The target is a PilZ domain-containing protein from Nitrospirota, and the sequence here may be just one domain of it. The site consists mostly of β-strands, where aromatic and other nonpolar side chains lie among charged ones.

Target sequence: MEKRKSRRIPVRLEAFILTGEKTYMGSIENVSEDGFEYLVESPIMVPEDFHYEKTVEIYFQIPSGEAVHMYCTVKWLSKRSSVDEPLTIGVKIAVPSPKFSGLIQTLDIVSVN

The starting design, an 82-residue minibinder: MNSDEKIASTLKAIKNSIKSSKIKNKKEAEKLVADFFRRLRLVFQIYKNEKLSEEGFKEIFETAKEKFPDLTDEEIDKAKKQ

Structure prediction before any mutation:
């Protein structure tokens, strides 16, 4: 049985991505059980740092103050007219951390109400 | 990769990002430096290596001084605490 696509919950969580021996700052804009959209706010100096199927690492702090680290795969990138436009990426989380899954469960409770 | 190797690779990535920065504005440089200290602090919250964290903060401090000579030691220390 195929998994049903999870709903996306709007959030705004400051996070950094480690890829290509560089760190990039940005924000997680929405989350689901197995993925998120991320707005890259740092200038992208090396295009190969963000390409389809690239494995990247995300680091952020959930509202409880706990740190989260996960491996993610880039599944899509927003189209840009120039390198100066912000890049949005969609990622799939390899193995969701329990802290991340707990955040999703908390957000689901609030959004249902 | 073990936690020490992870810390070292992340620190290298932070230093690379400072060195490649094209920011020329002092206020933006202070914010960028503060962001890099926060990134390292987050990594050490996960891997919990006190000795490497002290050395890592020192390396970021020196890299920031080299990249942004207009920043004073006090301004970098203030940025570290943000």
């Amino acid at each position: 049985m195929e998994k049903r696509k999870s709903r996306r919950i709007p959030v705004r969580l400051e996070a950094f991505i480690l890829t290509g021996e560089k760190t990039y700052m940005g924000s997680i804009e929405n989350v689901s059980e197995d993925g998120f959209e991320y707005l890259v706010e740092s200038p992208i100096m090396v295009p190969e740092d963000f390409h389809y199927e690239k494995t990247v690492e995300i680091y952020f702090q959930i509202p409880s103050g706990e740190a989260v680290h996960m491996y993610c795969t880039v599944k899509w990138l927003s189209k840009r007219s120039s390198v100066d436009e912000p890049l949005t990426i969609g990622v799939k989380i390899a193995v969701p951390s329990p802290k991340f899954s707990g955040l999703i469960q908390t957000l689901d409770i609030v959004s249902v109400n | 990769m073990n936690s020490d190797e992870k810390i070292a690779s992340t620190l290298k990535a932070i230093k690379n990002s400072i060195k490649s920065s094209k920011i020329k504005n002092k206020k933006e440089a202070e914010k960028l430096v503060a962001d890099f200290f926060r990134r390292l602090r987050l990594v050490f919250q996960i891997y919990k290596n006190e000795k490497l964290s002290e050395e890592g903060f020192k390396e970021i401090f020196e890299t920031a001084k080299e990249k942004f000579p207009d920043l004073t030691d006090e301004e970098i220390d203030k940025a570290k605490k943000q």

Every structure here is computed, and every binding outcome is inferred from those models, with nothing measured. The binder meets the target with helices 1 and 2. Each design modifies the baseline, the best design so far, and its substitutions carry forward only if it becomes the new baseline.

A13L enlarges a helix 1 alanine that rests against the target's Leu18, Glu21 and Lys22. Predicted affinity is much lower. No reliable binding arrangement emerges, perhaps because leucine cannot fit where the helix runs so close to the target.

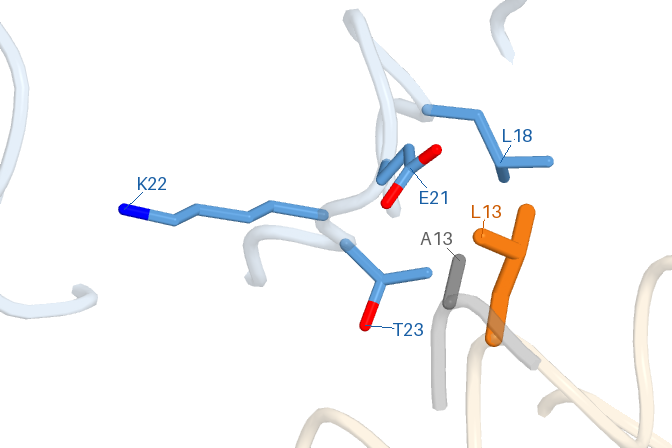
A13L beside target Leu18, Glu21 and Lys22, with the old side chain gray, the new one orange and target residues blue. In every panel, a dashed line is a polar contact in that particular model; the text follows the consensus of the predictions, so the two can differ.

S17W/K22N replaces a helix 1 serine that hydrogen-bonds to the backbone of target Thr23, and a loop lysine that grazes target Met45. The predicted effect is negative. Trp17 lies against the target's Met25, Glu41, Ser42 and Pro43, but the binder shifts, gaining some contacts while losing others, including its Lys6 hydrogen bond to target Tyr71. The bulky indole may force that move.

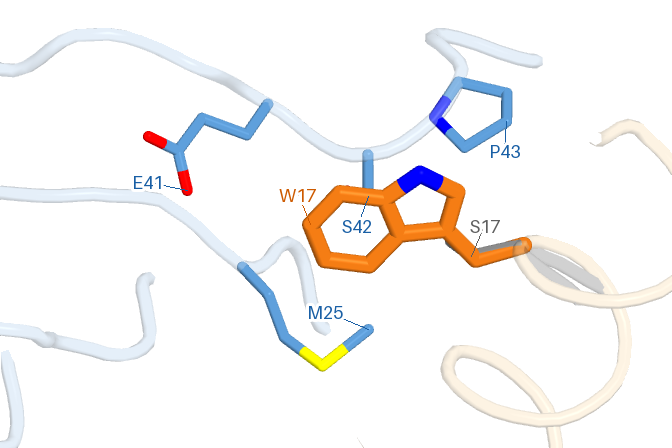
S17W near target Met25, Glu41, Ser42 and Pro43, with the old binder overlaid on the new pose.

I23P/R38Y changes a loop isoleucine with no lasting target contact and a helix 2 arginine that just reaches target Glu14. Predicted affinity is higher, and this becomes the baseline. Tyr38 packs against the target's Glu14 and Met25, and binder Val43 gains target Phe16, although binder Lys12 loses its salt bridge to target Glu21. The ring probably adds useful packing, but Pro23 could also help by stiffening the loop.

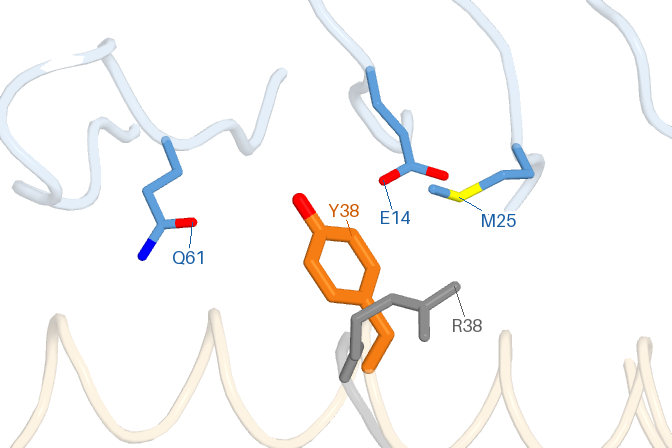
R38Y with target Glu14, Met25 and Gln61.

N16E/K22M/R39V alters the binder's loop lysine, its Asn16, which hydrogen-bonds to the backbone of target Glu21, and its Arg39. That helix 2 arginine lies across the target's Phe16 and Met25 and hydrogen-bonds to Thr23. The design is predicted to bind much more weakly and cannot be placed reliably. Valine has neither arginine's reach nor its hydrogen-bond donors, a plausible cause that is not tested alone.

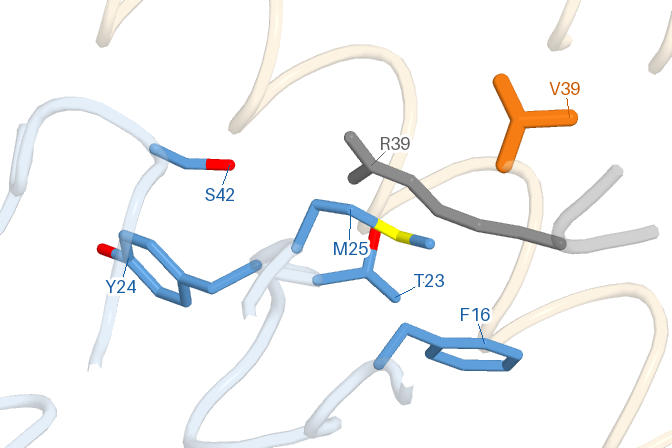
R39V overlaid on the earlier pose, near target Phe16, Thr23 and Met25.

In L42F/Y47K, both on helix 2, the original leucine sits among the target's Phe16, Tyr59, Phe60 and Gln61, while the tyrosine brushes its Tyr59 and His69. The predicted effect is strongly negative, leaving the new contacts uncertain. Phenylalanine may crowd the leucine's niche, or lysine may be a poor neighbor for the target's rings.

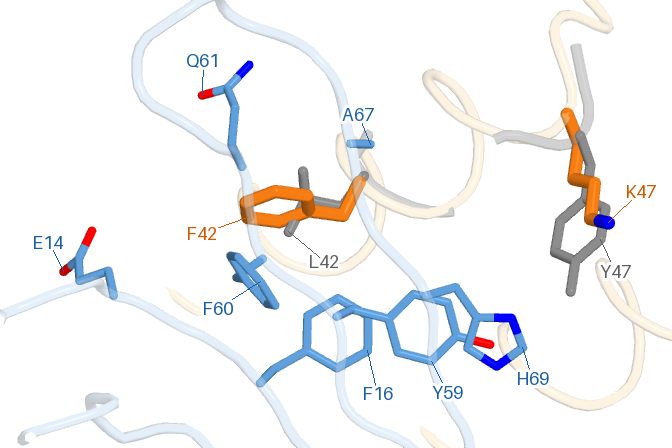
L42F/Y47K with target Phe16, Tyr59, Phe60 and His69.

A13H puts a ring in place of the alanine, which in this baseline touches target Glu21 and Lys22. Predicted affinity is lower. His13 keeps both neighbors and adds target Leu18, and further contacts appear elsewhere. These gains do not explain the loss, though squeezing a larger, polar group into a narrow space might.

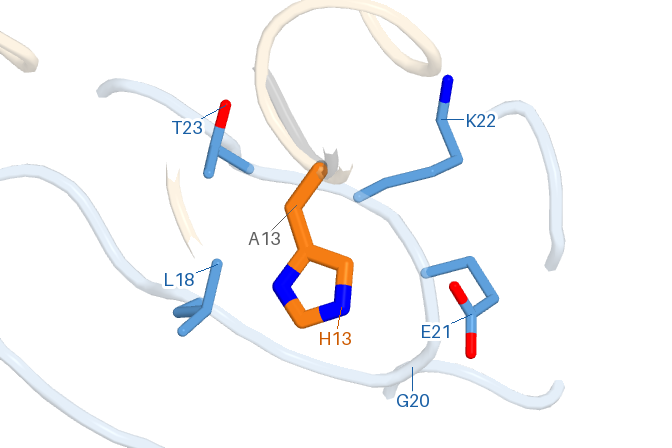
A13H with target Leu18, Glu21 and Lys22.

L32F/D35G/I46Y spans helix 2: Leu32 has no steady partner, Asp35 sits near the like-charged target Glu14, and Ile46 touches the target's Tyr59, Ala67 and His69. The design is predicted to bind more tightly and becomes the baseline. Tyr46 covers the target's Ala67, Val68 and His69, and binder Tyr47 now packs against and hydrogen-bonds to target Tyr59. Phe32 and Gly35 only skim the target. Better aromatic packing and relief of charge repulsion may both contribute.

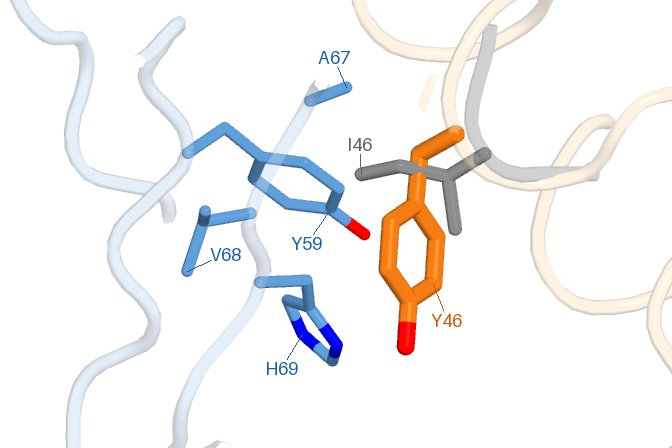
I46Y with target Tyr59, Ala67, Val68 and His69.

K6A/A13S/L42I removes the helix 1 lysine that forms a salt bridge with target Glu57, adds a hydroxyl beside target Glu21 and Lys22, and reshapes the leucine among the target's aromatic rings. Predicted affinity is far lower, with no dependable model of the complex. The lost charge pair or isoleucine's branching near the backbone could be responsible, and serine cannot be judged separately.

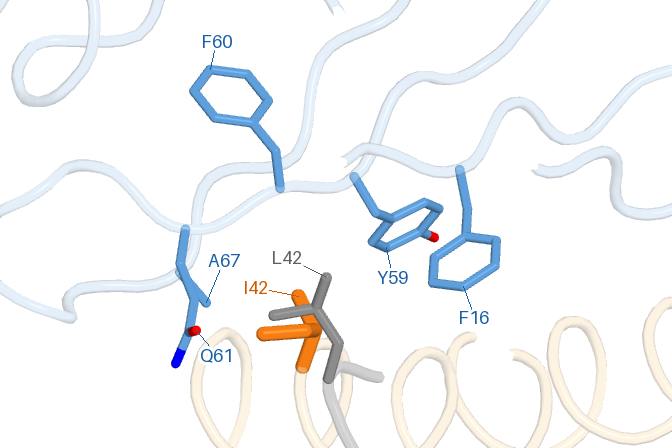
L42I among target Phe16, Tyr59, Phe60 and Ala67.

K6Q/Y47I replaces the same lysine along with the tyrosine bonded to target Tyr59. The predicted effect is large and negative, and the binder's placement is uncertain. Glutamine cannot form a salt bridge and isoleucine has no hydroxyl, so polar anchors on both helices are probably weakened.

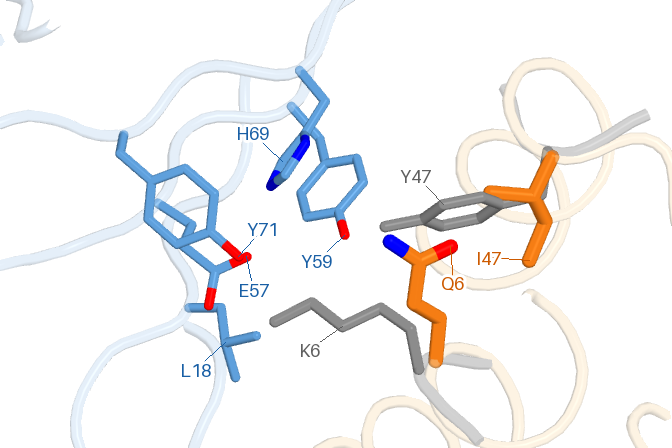
K6Q/Y47I overlaid on the earlier pose, with target Glu57, Tyr59 and Tyr71.

L42W/Y46F enlarges the leucine touching target Phe16, Tyr59, Phe60 and Ala67, and strips the hydroxyl from the tyrosine over target Ala67, Val68 and His69. This design is predicted to bind far more weakly. No trustworthy pose shows why, but tryptophan is the more drastic substitution and may overfill the space.

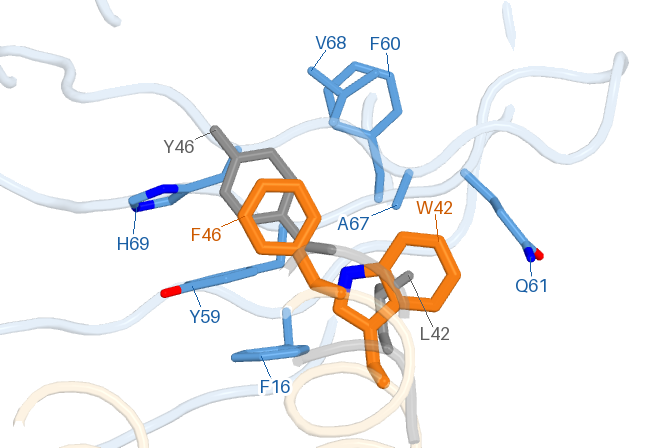
L42W/Y46F with target Phe16, Tyr59, Ala67 and His69.

S9R/A13H changes a helix 1 serine that lacks a consistent contact, plus the alanine facing target Glu21 and Lys22. Predicted affinity is much lower, and no convincing complex forms. Histidine alone costs less on the earlier baseline, so either the arginine or the changed background may deepen the penalty.

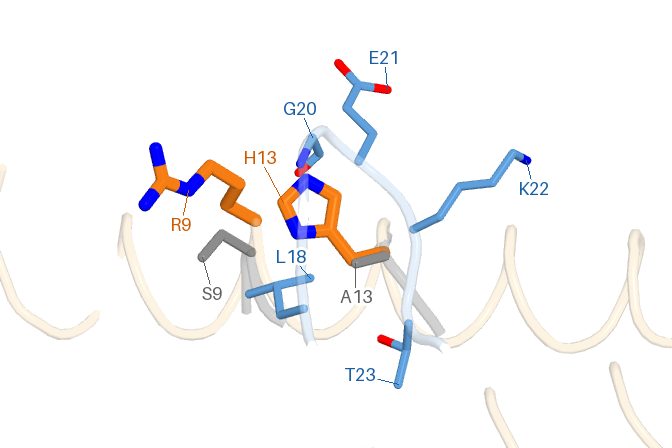
S9R/A13H near target Leu18, Glu21 and Lys22.

S17A/S20A/R39K replaces the binder's Ser17 and Arg39, each hydrogen-bonded to both the backbone and side chain of target Thr23, and its Ser20, which touches target Met45. The predicted effect is strongly negative, with the geometry unresolved. Disruption around Thr23 is a likely reason: alanine has no hydroxyl, and lysine keeps arginine's charge without its flat array of donors.

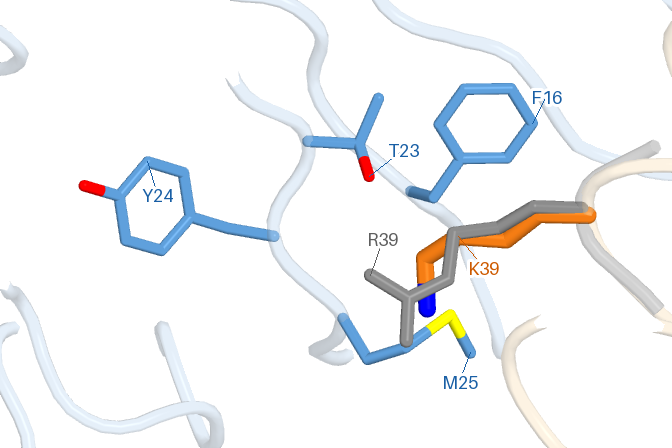
R39K overlaid on the earlier pose, with target Phe16, Thr23, Tyr24 and Met25.

Y38R/V43W/Y47L acts along helix 2, where Tyr38 meets target Glu14 and Met25, Val43 meets target Phe16 and Tyr59, and Tyr47 bonds to that same Tyr59. Predicted affinity is far lower. The new contacts cannot be trusted, but giving up two rings while forcing a larger one into valine's place could spoil the fit.

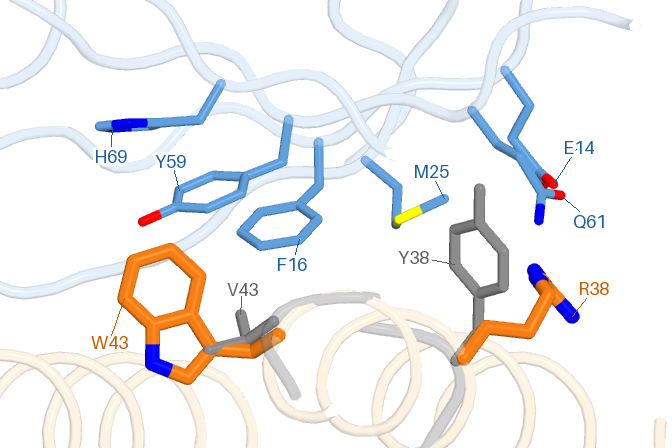
Y38R/V43W overlaid on the earlier pose, with target Glu14, Phe16, Met25 and Tyr59.

K6M/L42F/Q45A changes the lysine paired with target Glu57, the leucine in the aromatic patch, and a helix 2 glutamine that hydrogen-bonds to the target's Gln61 and Gly65 backbone. The design is predicted to bind much more weakly and finds no well-defined position. Lost polar bonds and crowding by phenylalanine are both possible causes.

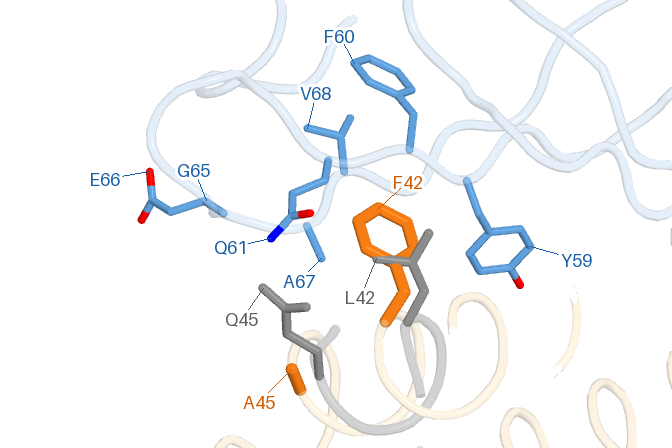
L42F/Q45A with target Tyr59, Gln61, Gly65 and Ala67.

Y38F removes only the hydroxyl from the ring lying on target Glu14 and Met25. The predicted effect is positive, making this the baseline. Phe38 retains both contacts and adds target Ala15, while binder Thr10 and Ala13 gain target Leu18 and binder Leu42 gains target Gln61. The hydroxyl appears unnecessary, and a nonpolar ring may let both helices settle closer.

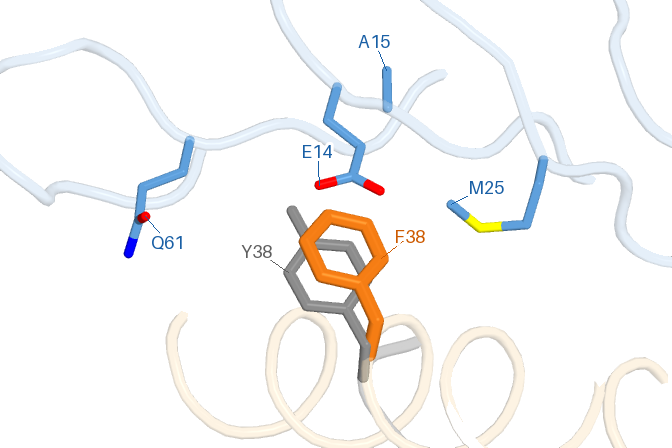
Y38F with target Glu14, Ala15 and Met25.

A13H is applied to this baseline, where the alanine touches target Leu18, Glu21 and Lys22. Predicted affinity is much lower. His13 touches the same residues, so the contacts offer no explanation. A more closely seated helix may have even less room for a ring than before.

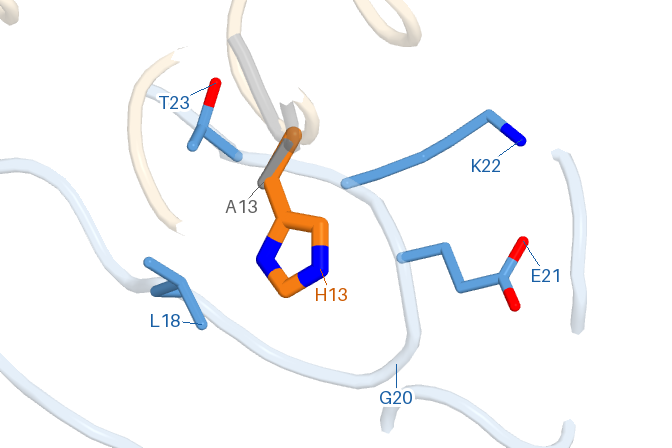
A13H beside target Leu18, Gly20, Glu21, Lys22 and Thr23.

The best design overall carries I23P/L32F/D35G/R38F/I46Y. Its predicted affinity is much higher than that of the starting design, and its interface is modelled with confidence.

Final sequence: MNSDEKIASTLKAIKNSIKSSKPKNKKEAEKFVAGFFFRLRLVFQYYKNEKLSEEGFKEIFETAKEKFPDLTDEEIDKAKKQ

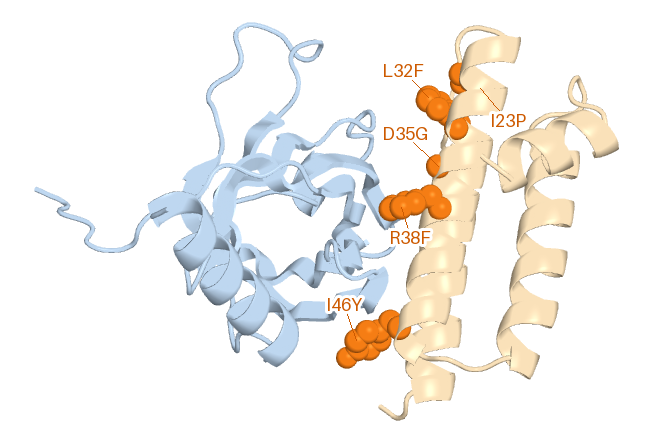
The whole final complex, with the target pale blue, the binder pale orange and side chains that differ from the start as orange spheres.

Against this target, the predictions favor a binder whose helix 2 covers the strands with closely fitted nonpolar side chains. Phenylalanine at binder position 38, over target Glu14, Ala15 and Met25, is the one gain traced to a single substitution. Binder Leu42 and Val43 fill the patch around target Phe16, with Tyr46 over target Ala67 to His69 and Tyr47 on target Tyr59. The binder's Pro23, Phe32, Gly35 and Tyr46 all arrive in favorable combinations, so their individual value is unknown.

Around that core, the favored designs keep specific polar partners: binder Lys6 for target Glu57, Asn16 for the backbone of target Glu21, Ser17 and Arg39 for target Thr23, and Gln45 for target Gln61. The clearest thing to avoid is bulk at binder position 13, where alanine outperforms both leucine and histidine. The predictions also disfavor replacing binder Leu42 or Tyr47, removing the polar partners, and possibly placing an acid beside target Glu14, although that evidence comes entirely from combined substitutions.